Designing a minibinder for an Smr domain-containing protein

The site on this target, an Smr domain-containing protein from Chloroflexota, poses an awkward chemical problem. Its loops are rich in arginine, which is charged and flexible, and glycine, which offers little but backbone. A binder must make up for the water it displaces from these polar groups while fitting against the neighbouring strands.

A script chooses the swaps below, making each candidate from the working design, the best binder so far. All structures and binding effects are computed, and none of these binders has been made or assayed.

Target sequence: MPYQNPQKSNLFKKMSVPNEIHLRRDKVVPAIERLKTYIEDAKNAGMKEIRVIHGRAGSGDMRRAVHELLTVHTEVENFYSAPPAEGGPGATIAVLTISPHS

Starting binder, 94 residues: PSKKEQKKILEEVILDLDDMLIYYPGSKEAKRIAKIILKKAKALEKVLKELGSISVYAKKGEEIVKRIRKKGELDNEDAEELFKLLEKVAKELQ

Structure prediction before any mutation:
Amino acid sequence: MPYQNPQKSNLFKKMSVPNEIHLRRDKVVPAIERLKTYIEDAKNAGMKEIRVIHGRAGSGDMRRAVHELLTVHTEVENFYSAPPAEGGPGATIAVLTISPHS
Amino acid sequence: PSKKEQKKILEEVILDLDDMLIYYPGSKEAKRIAKIILKKAKALEKVLKELGSISVYAKKGEEIVKRIRKKGELDNEDAEELFKLLEKVAKELQ
Repeated sequence: MPYQNPQKSNLFKKMSVPNEIHLRRDKVVPAIERLKTYIEDAKNAGMKEIRVIHGRAGSGDMRRAVHELLTVHTEVENFYSAPPAEGGPGATIAVLTISPHS
Repeated sequence: PSKKEQKKILEEVILDLDDMLIYYPGSKEAKRIAKIILKKAKALEKVLKELGSISVYAKKGEEIVKRIRKKGELDNEDAEELFKLLEKVAKELQ
């Protein structure tokens, strides 16, 4: 029984998925790829929302790229800028879709 | 400092300010990053002084850096203003 069932593997990832992802100081393209993976892990963990910490450097290039991803991502229902106590314009809260489990 | 080194110093401090401004004002995390920025303030001031002849934003940034060096503190209001000015200076150097 050395082969793990993919569903069991997702359960263990679910228990370890952090509430936020930090994209500061990353290049935009690789950061967006990391964000895609993180969103899938967060959804599989049953999380209802995530915090994306992207900063405002580079005239907001990272923030813009994050918002573009979140706009089109099928697992994201909506998103909004974080309140000042949670990162303000340097962070975005993304609300994940409710899983259509039967 | 060469133009390449000037741009590097600007970009490093911009990223430090960006990090500082993520945290709650006055928090331990924000204060720690403010101290890191203050250690770079002398080098930053020299860069901004050299750019001040061609950039009004660099001149304004120099005034802020002189003030924070004299105070020995960097609060969130100054960090926000400096961040905006440095971003404009960096864009002008492109």

The binder initially meets the target through helix 1, the loop after it, and helix 4.

1. The first candidate swaps glutamate 80 to lysine in helix 4, where the glutamate forms a salt bridge with target Arg56. The change is expected to reduce affinity, and the starting design stays. No reliable binding pose emerges, plausibly because a positive charge now faces another.

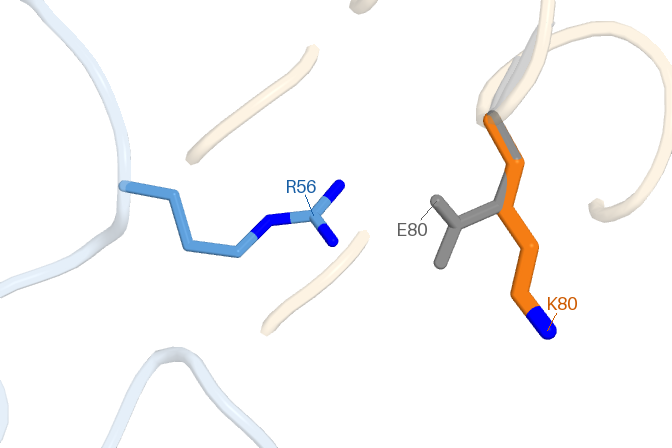
Glutamate 80 to lysine, overlaid on the earlier pose beside target Arg56, with the old side chain gray, the new one orange and the target's residues blue. Only one of the repeated predictions is pictured each time, with dashes for its possible hydrogen bonds; the discussion ignores those that don't recur across predictions.

2. Tyrosine 23 to serine changes a loop residue that only grazes target Arg24. Predicted affinity rises, and this becomes the working design. Ser23 makes no lasting contact here, so the contacts leave the gain unexplained.

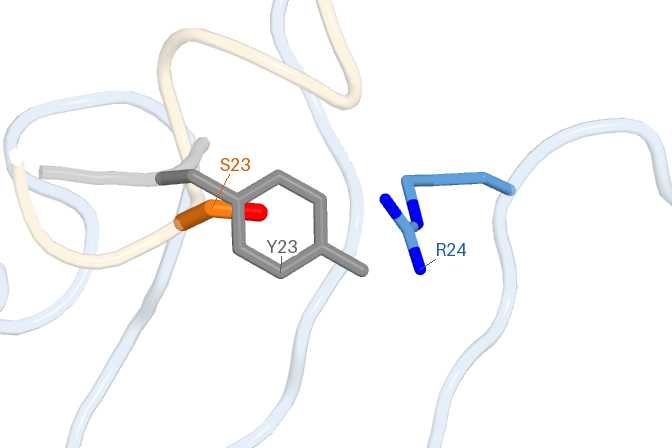
Tyrosine 23 to serine, with target Arg24.

3. Four swaps come together: aspartate 16 to lysine, aspartate 18 to leucine, glutamate 80 to lysine and phenylalanine 83 to isoleucine. In helix 1, Asp16 pairs with target Arg25 and Asp18 hydrogen-bonds to the backbone of target Arg56 and Ala57. In helix 4, Glu80 and Phe83 both meet that Arg56. The set is expected to reduce affinity sharply and is discarded. The binder cannot be placed with confidence, perhaps because it loses so much negative charge opposite the arginines.

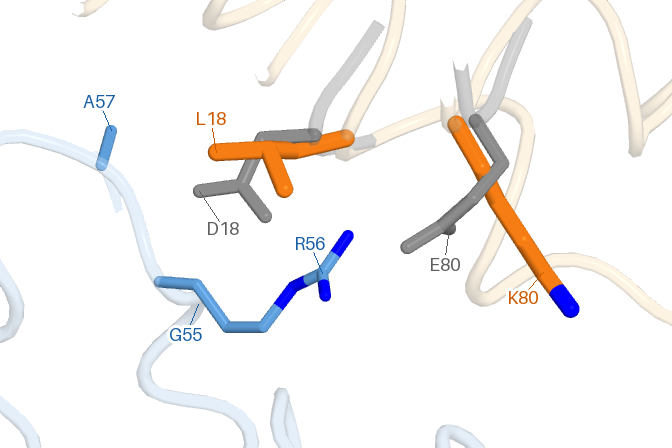
Aspartate 18 to leucine and glutamate 80 to lysine, overlaid on the earlier pose with target Gly55, Arg56 and Ala57.

4. Aspartate 19 to asparagine alters a helix 1 residue that forms salt bridges with target Arg24 and Arg25. A large loss of affinity is predicted, so Asp19 stays. The pose becomes uncertain. Since asparagine is similar in size but neutral, the missing charge is the likely cause.

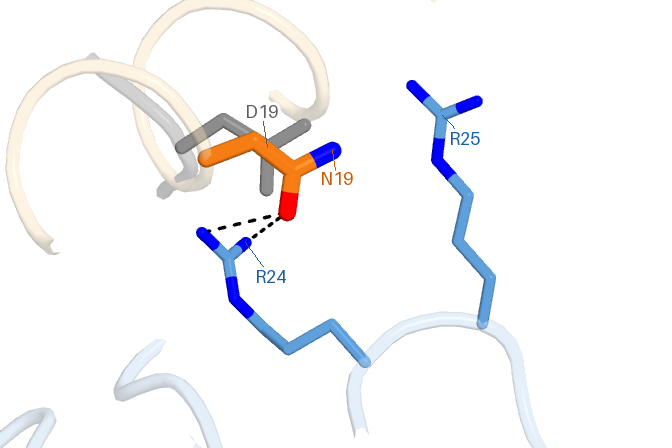
Aspartate 19 to asparagine, with target Arg24 and Arg25.

5. This candidate combines aspartate 16 to leucine with tyrosine 24 to proline. Asp16 has a salt bridge to target Arg25, while Tyr24, in the loop, rests on target Ala85. Together they are expected to enhance affinity, and both carry forward. Leu16 has no stable partner, and Pro24 still meets target Ala85. Proline may stiffen the loop, though neither swap can be credited alone.

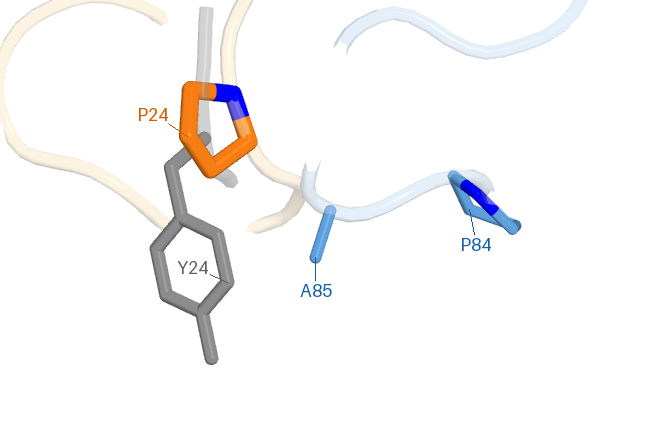
Tyrosine 24 to proline, with target Pro84 and Ala85.

6. Leucine 15 to valine shortens a helix 1 residue linked to target Arg24 by a backbone hydrogen bond. Computed affinity falls steeply, and the working design keeps leucine. No dependable pose is found. Valine branches close to the backbone and may fit poorly in the present arrangement.

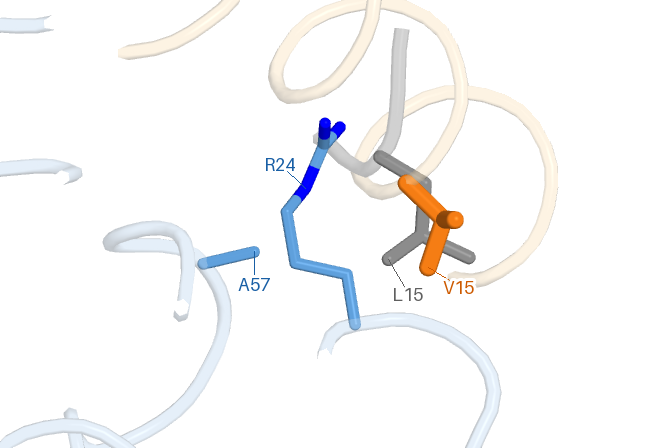
Leucine 15 to valine, with target Arg24 and Ala57.

7. The loop receives isoleucine 22 to leucine and proline 25 to leucine. Ile22 lies against target Arg24, Ile53, Gly55 and Gly90, and Pro25 against target Pro84. The pair is expected to reduce affinity greatly and is dropped. How this candidate would sit is unclear; a different shape at 22 or a looser backbone at 25 could be responsible.

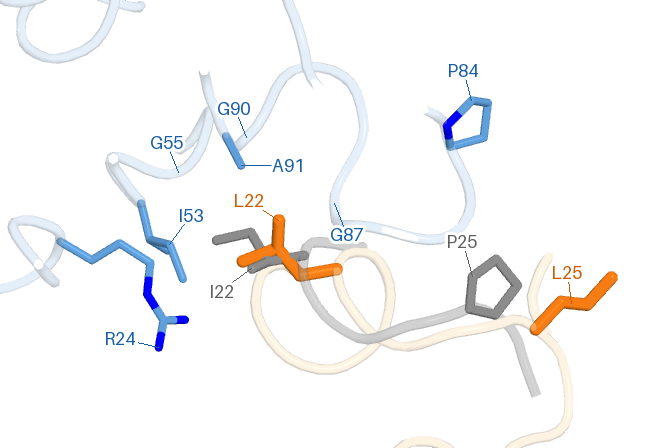
Isoleucine 22 and proline 25, each to leucine, with target residues including Arg24, Ile53, Pro84 and Gly90.

8. Next come glutamine 6 to lysine, leucine 16 to tyrosine, isoleucine 22 to proline and asparagine 76 to histidine. Only Ile22 has steady contacts beforehand, on the patch around target Ile53; the others lie in helices 1 and 4. The prediction is enhanced affinity, and all four enter the working design.

The binder shifts. Pro22 sits on target Ile53, Gly87 and Gly90, Tyr16 on target Arg25, and Leu15 on target Arg24 and Arg25. Asp19 gains a backbone hydrogen bond with target His22 but loses its salt bridge to target Arg24, and binder Glu87 leaves target Ala57 and Gly58. The new packing may outweigh these losses, but each swap's share is unknown.

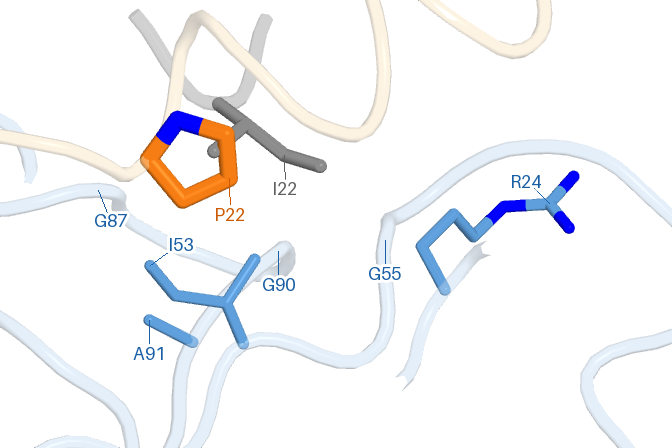
Isoleucine 22 to proline, with target residues including Ile53, Gly87 and Gly90.

9. Arginine 32 to lysine changes a helix 2 residue whose positive charge lies near target Arg25. Expected affinity is essentially unchanged, so Arg32 remains. Lys32 makes no persistent contact, which suggests that the closeness of the two arginines costs little.

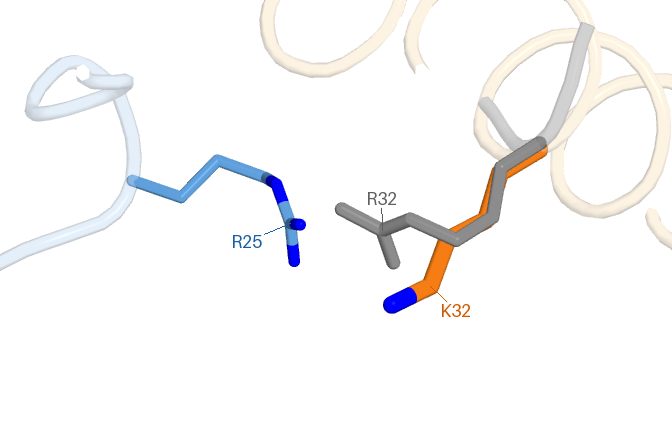
Arginine 32 to lysine, with target Arg25.

10. Leucine 15 to valine returns, with the leucine now resting against target Arg24 and Arg25. Here the swap is expected to enhance affinity, and it is kept. Val15 touches both arginines, while Asp19 loses its packing against target Arg25. The shifted pose may suit a shorter side chain: a swap's effect depends on the design that receives it.

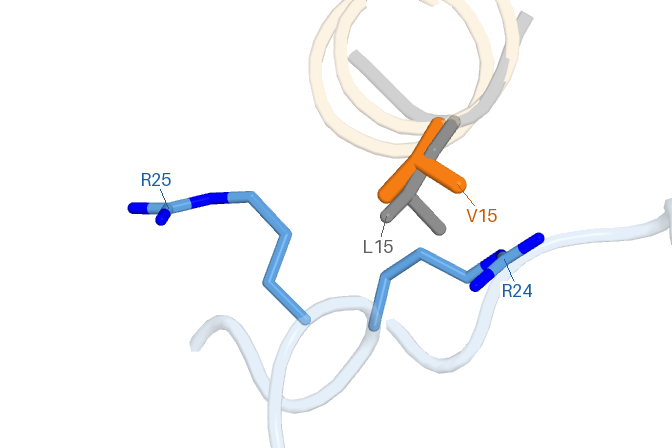
Leucine 15 to valine, with target Arg24 and Arg25.

11. Proline 22 to glutamate replaces the loop residue lying on target Ile53, Gly87 and Gly90. Modelled affinity drops sharply, and proline is retained. The complex has no convincing pose, probably because this uncharged patch cannot compensate for burying a carboxylate, and the loop also loses rigidity.

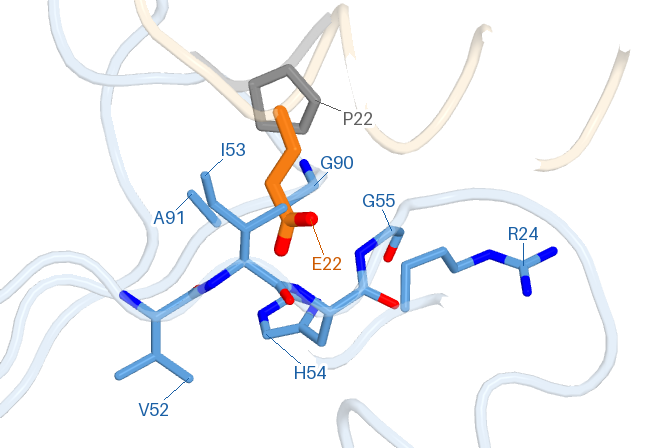
Proline 22 to glutamate, overlaid on the earlier pose with target residues including Arg24, Ile53 and Gly90.

12. Glutamate 29 to aspartate accompanies glutamate 80 to methionine. Glu29, in helix 2, leans on target His22, and Glu80 pairs with target Arg56. The combination is expected to reduce affinity markedly, so neither is adopted. The binder's placement is uncertain. Losing the salt bridge is a plausible cause, although shorter reach at 29 may contribute.

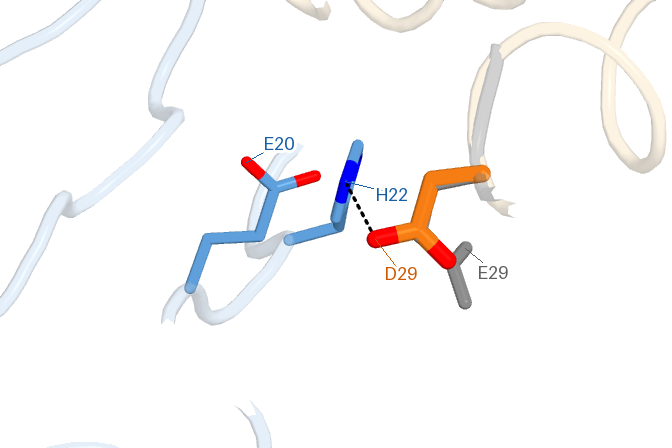
Glutamate 29 to aspartate, with target Glu20 and His22.

13. Glutamate 12 to tyrosine in helix 1 and lysine 84 to valine in helix 4 change residues with no regular target contact. Affinity is predicted to improve, and both join the working design. Tyr12 remains unengaged, Val84 brushes target Arg56, and Tyr16 gains a hydrogen bond to target Arg25. That bond may help, as may removing a positive charge near the target's Arg56.

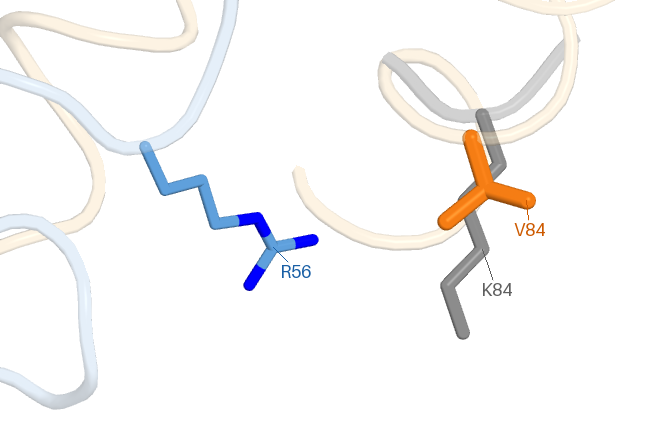
Lysine 84 to valine, with target Arg56.

14. Phenylalanine 83 to tryptophan enlarges the helix 4 ring lying against target Arg56 and Ala57. Much weaker binding is expected, and Phe83 stays. No trustworthy pose results, possibly because the larger ring does not fit beside this target loop.

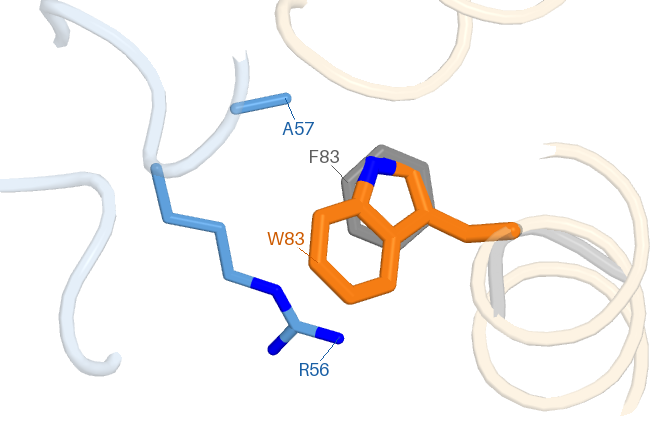
Phenylalanine 83 to tryptophan, overlaid on the earlier pose with target Arg56 and Ala57.

15. Valine 84 to glycine removes the side chain that lightly touches target Arg56. Predicted affinity holds about level, and the working design keeps valine. Gly84 loses the contact, implying that it contributes little.

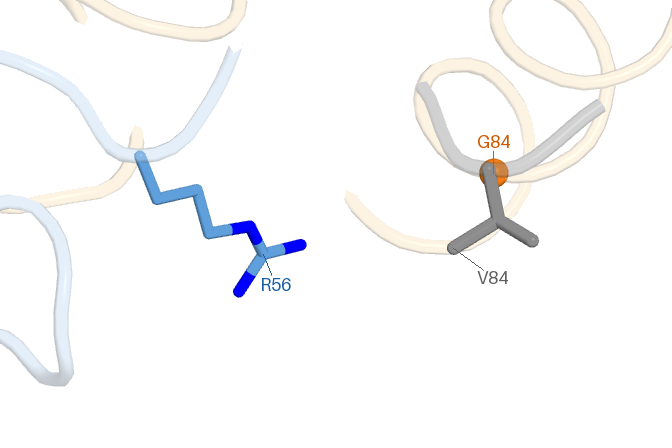
Valine 84 to glycine, with target Arg56.

16. This candidate carries glutamate 11 to lysine, aspartate 18 to leucine, glutamate 80 to aspartate and phenylalanine 83 to methionine. Glu11, in helix 1, has no steady partner. Asp18 now pairs with target Arg24 as well as bonding to the target backbone, while Glu80 and Phe83 engage target Arg56. The swaps are expected to reduce affinity severely and are set aside. With no reliable pose, the loss of Asp18's polar bonds is a reasonable suspect, though its effect is not isolated.

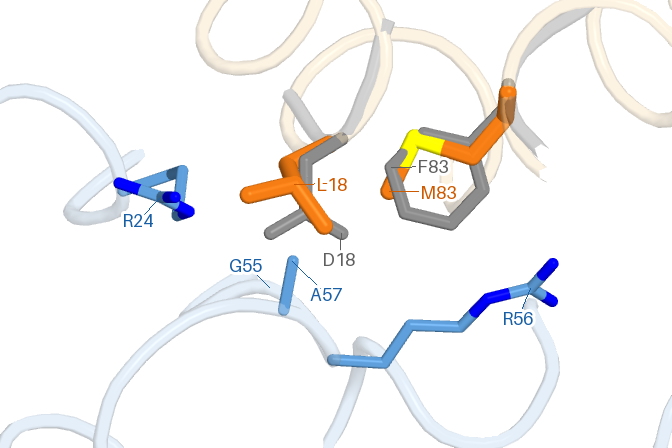
Aspartate 18 to leucine and phenylalanine 83 to methionine, overlaid on the earlier pose with target Arg24, Gly55, Arg56 and Ala57.

17. Tyrosine 16 to aspartate and phenylalanine 83 to isoleucine replace two rings, the first touching and hydrogen-bonding to target Arg25, the second lying on target Arg56 and Ala57. Computed affinity is far lower, so both rings stay. The pose moves: Asp16 forms a salt bridge with target Arg25, Ile83 loses touch, and Pro24 leaves target Arg51, where it had come to rest. The added charge pair apparently cannot replace the lost packing.

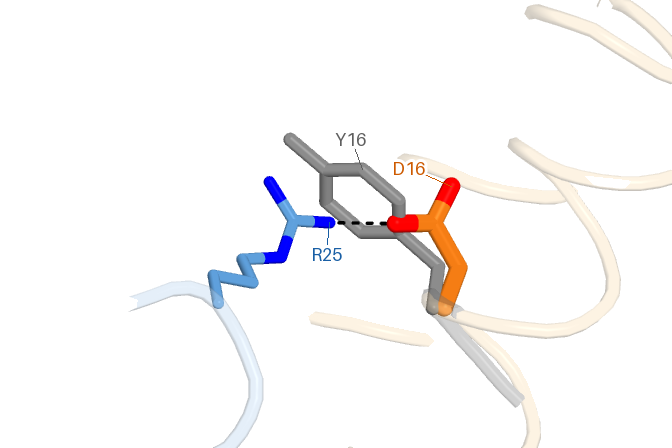
Tyrosine 16 to aspartate, with target Arg25.

18. Valine 15 to alanine comes with glutamate 80 to asparagine. Val15 sits against target Arg24 and Arg25, and Glu80 has its salt bridge to target Arg56. A large reduction in affinity is expected, and the working design is unchanged. Both new residues only skim those partners, suggesting that they lack the reach, and at 80 the charge, to engage them.

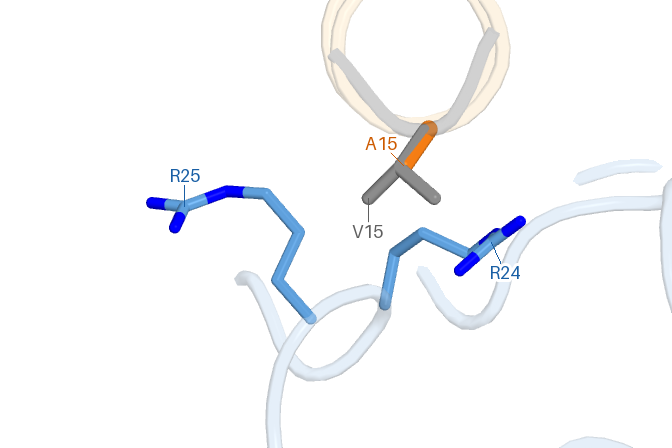
Valine 15 to alanine, with target Arg24 and Arg25.

19. The swaps here are tyrosine 16 to histidine, serine 23 to tyrosine, glutamate 29 to asparagine and isoleucine 33 to threonine. Tyr16 engages target Arg25, and Ser23 now hydrogen-bonds to target Glu20 and His22. From helix 2, Glu29 rests on that histidine and Ile33 grazes it. The set is expected to reduce affinity strongly and is not kept. No clear pose emerges, perhaps because several contacts around the target's His22 are disturbed at once.

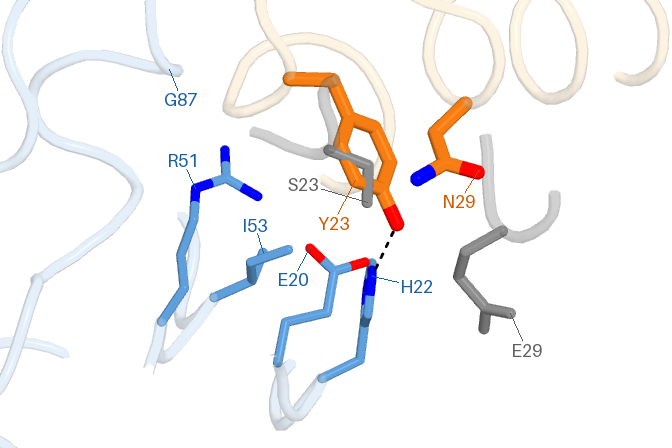
Serine 23 to tyrosine and glutamate 29 to asparagine, with target residues including Glu20, His22 and Arg51.

The best design overall is candidate 13, with a confidently modelled interface and far better predicted affinity than the start. It carries Lys6, Tyr12, Val15, Tyr16, Pro22, Ser23, Pro24, His76 and Val84.

Final sequence: PSKKEKKKILEYVIVYLDDMLPSPPGSKEAKRIAKIILKKAKALEKVLKELGSISVYAKKGEEIVKRIRKKGELDHEDAEELFVLLEKVAKELQ

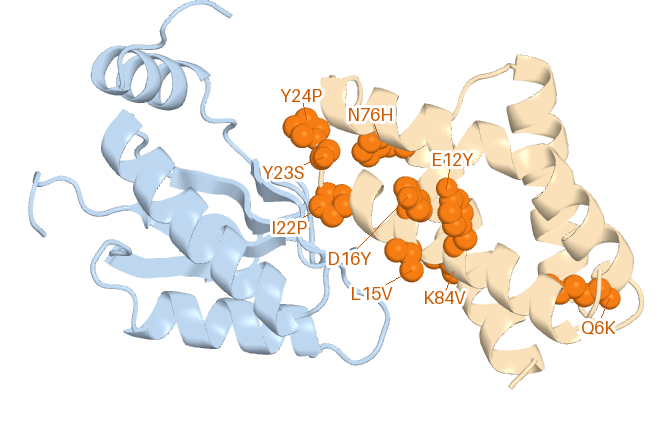
The final complex, with the target pale blue, the binder pale orange and side chains that differ from the start as orange spheres.

The predictions favor well-placed acids on the binder: Asp18 for target Arg24 and the backbone of target Arg56 and Ala57, Asp19 for target Arg25 and His22, and Glu80 for target Arg56. Single swaps support the acids at 19 and 80, while the case for Asp18 rests on contacts and combined swaps.

They also favor packing against those arginines, with valine at 15 in the final pose, tyrosine at 16 and phenylalanine at 83. In the binder's loop they prefer compact residues: Pro22 on target Ile53 and the nearby glycines, Ser23 bonding to target Glu20 and His22, and Pro24 on target Arg51.

The predictions argue against neutralizing position 19, reversing the charge at 80, placing an acid at 22 or enlarging 83 to tryptophan. Although this site is rich in arginine, negative charge appears useful only where it meets a partner and preserves the surrounding packing.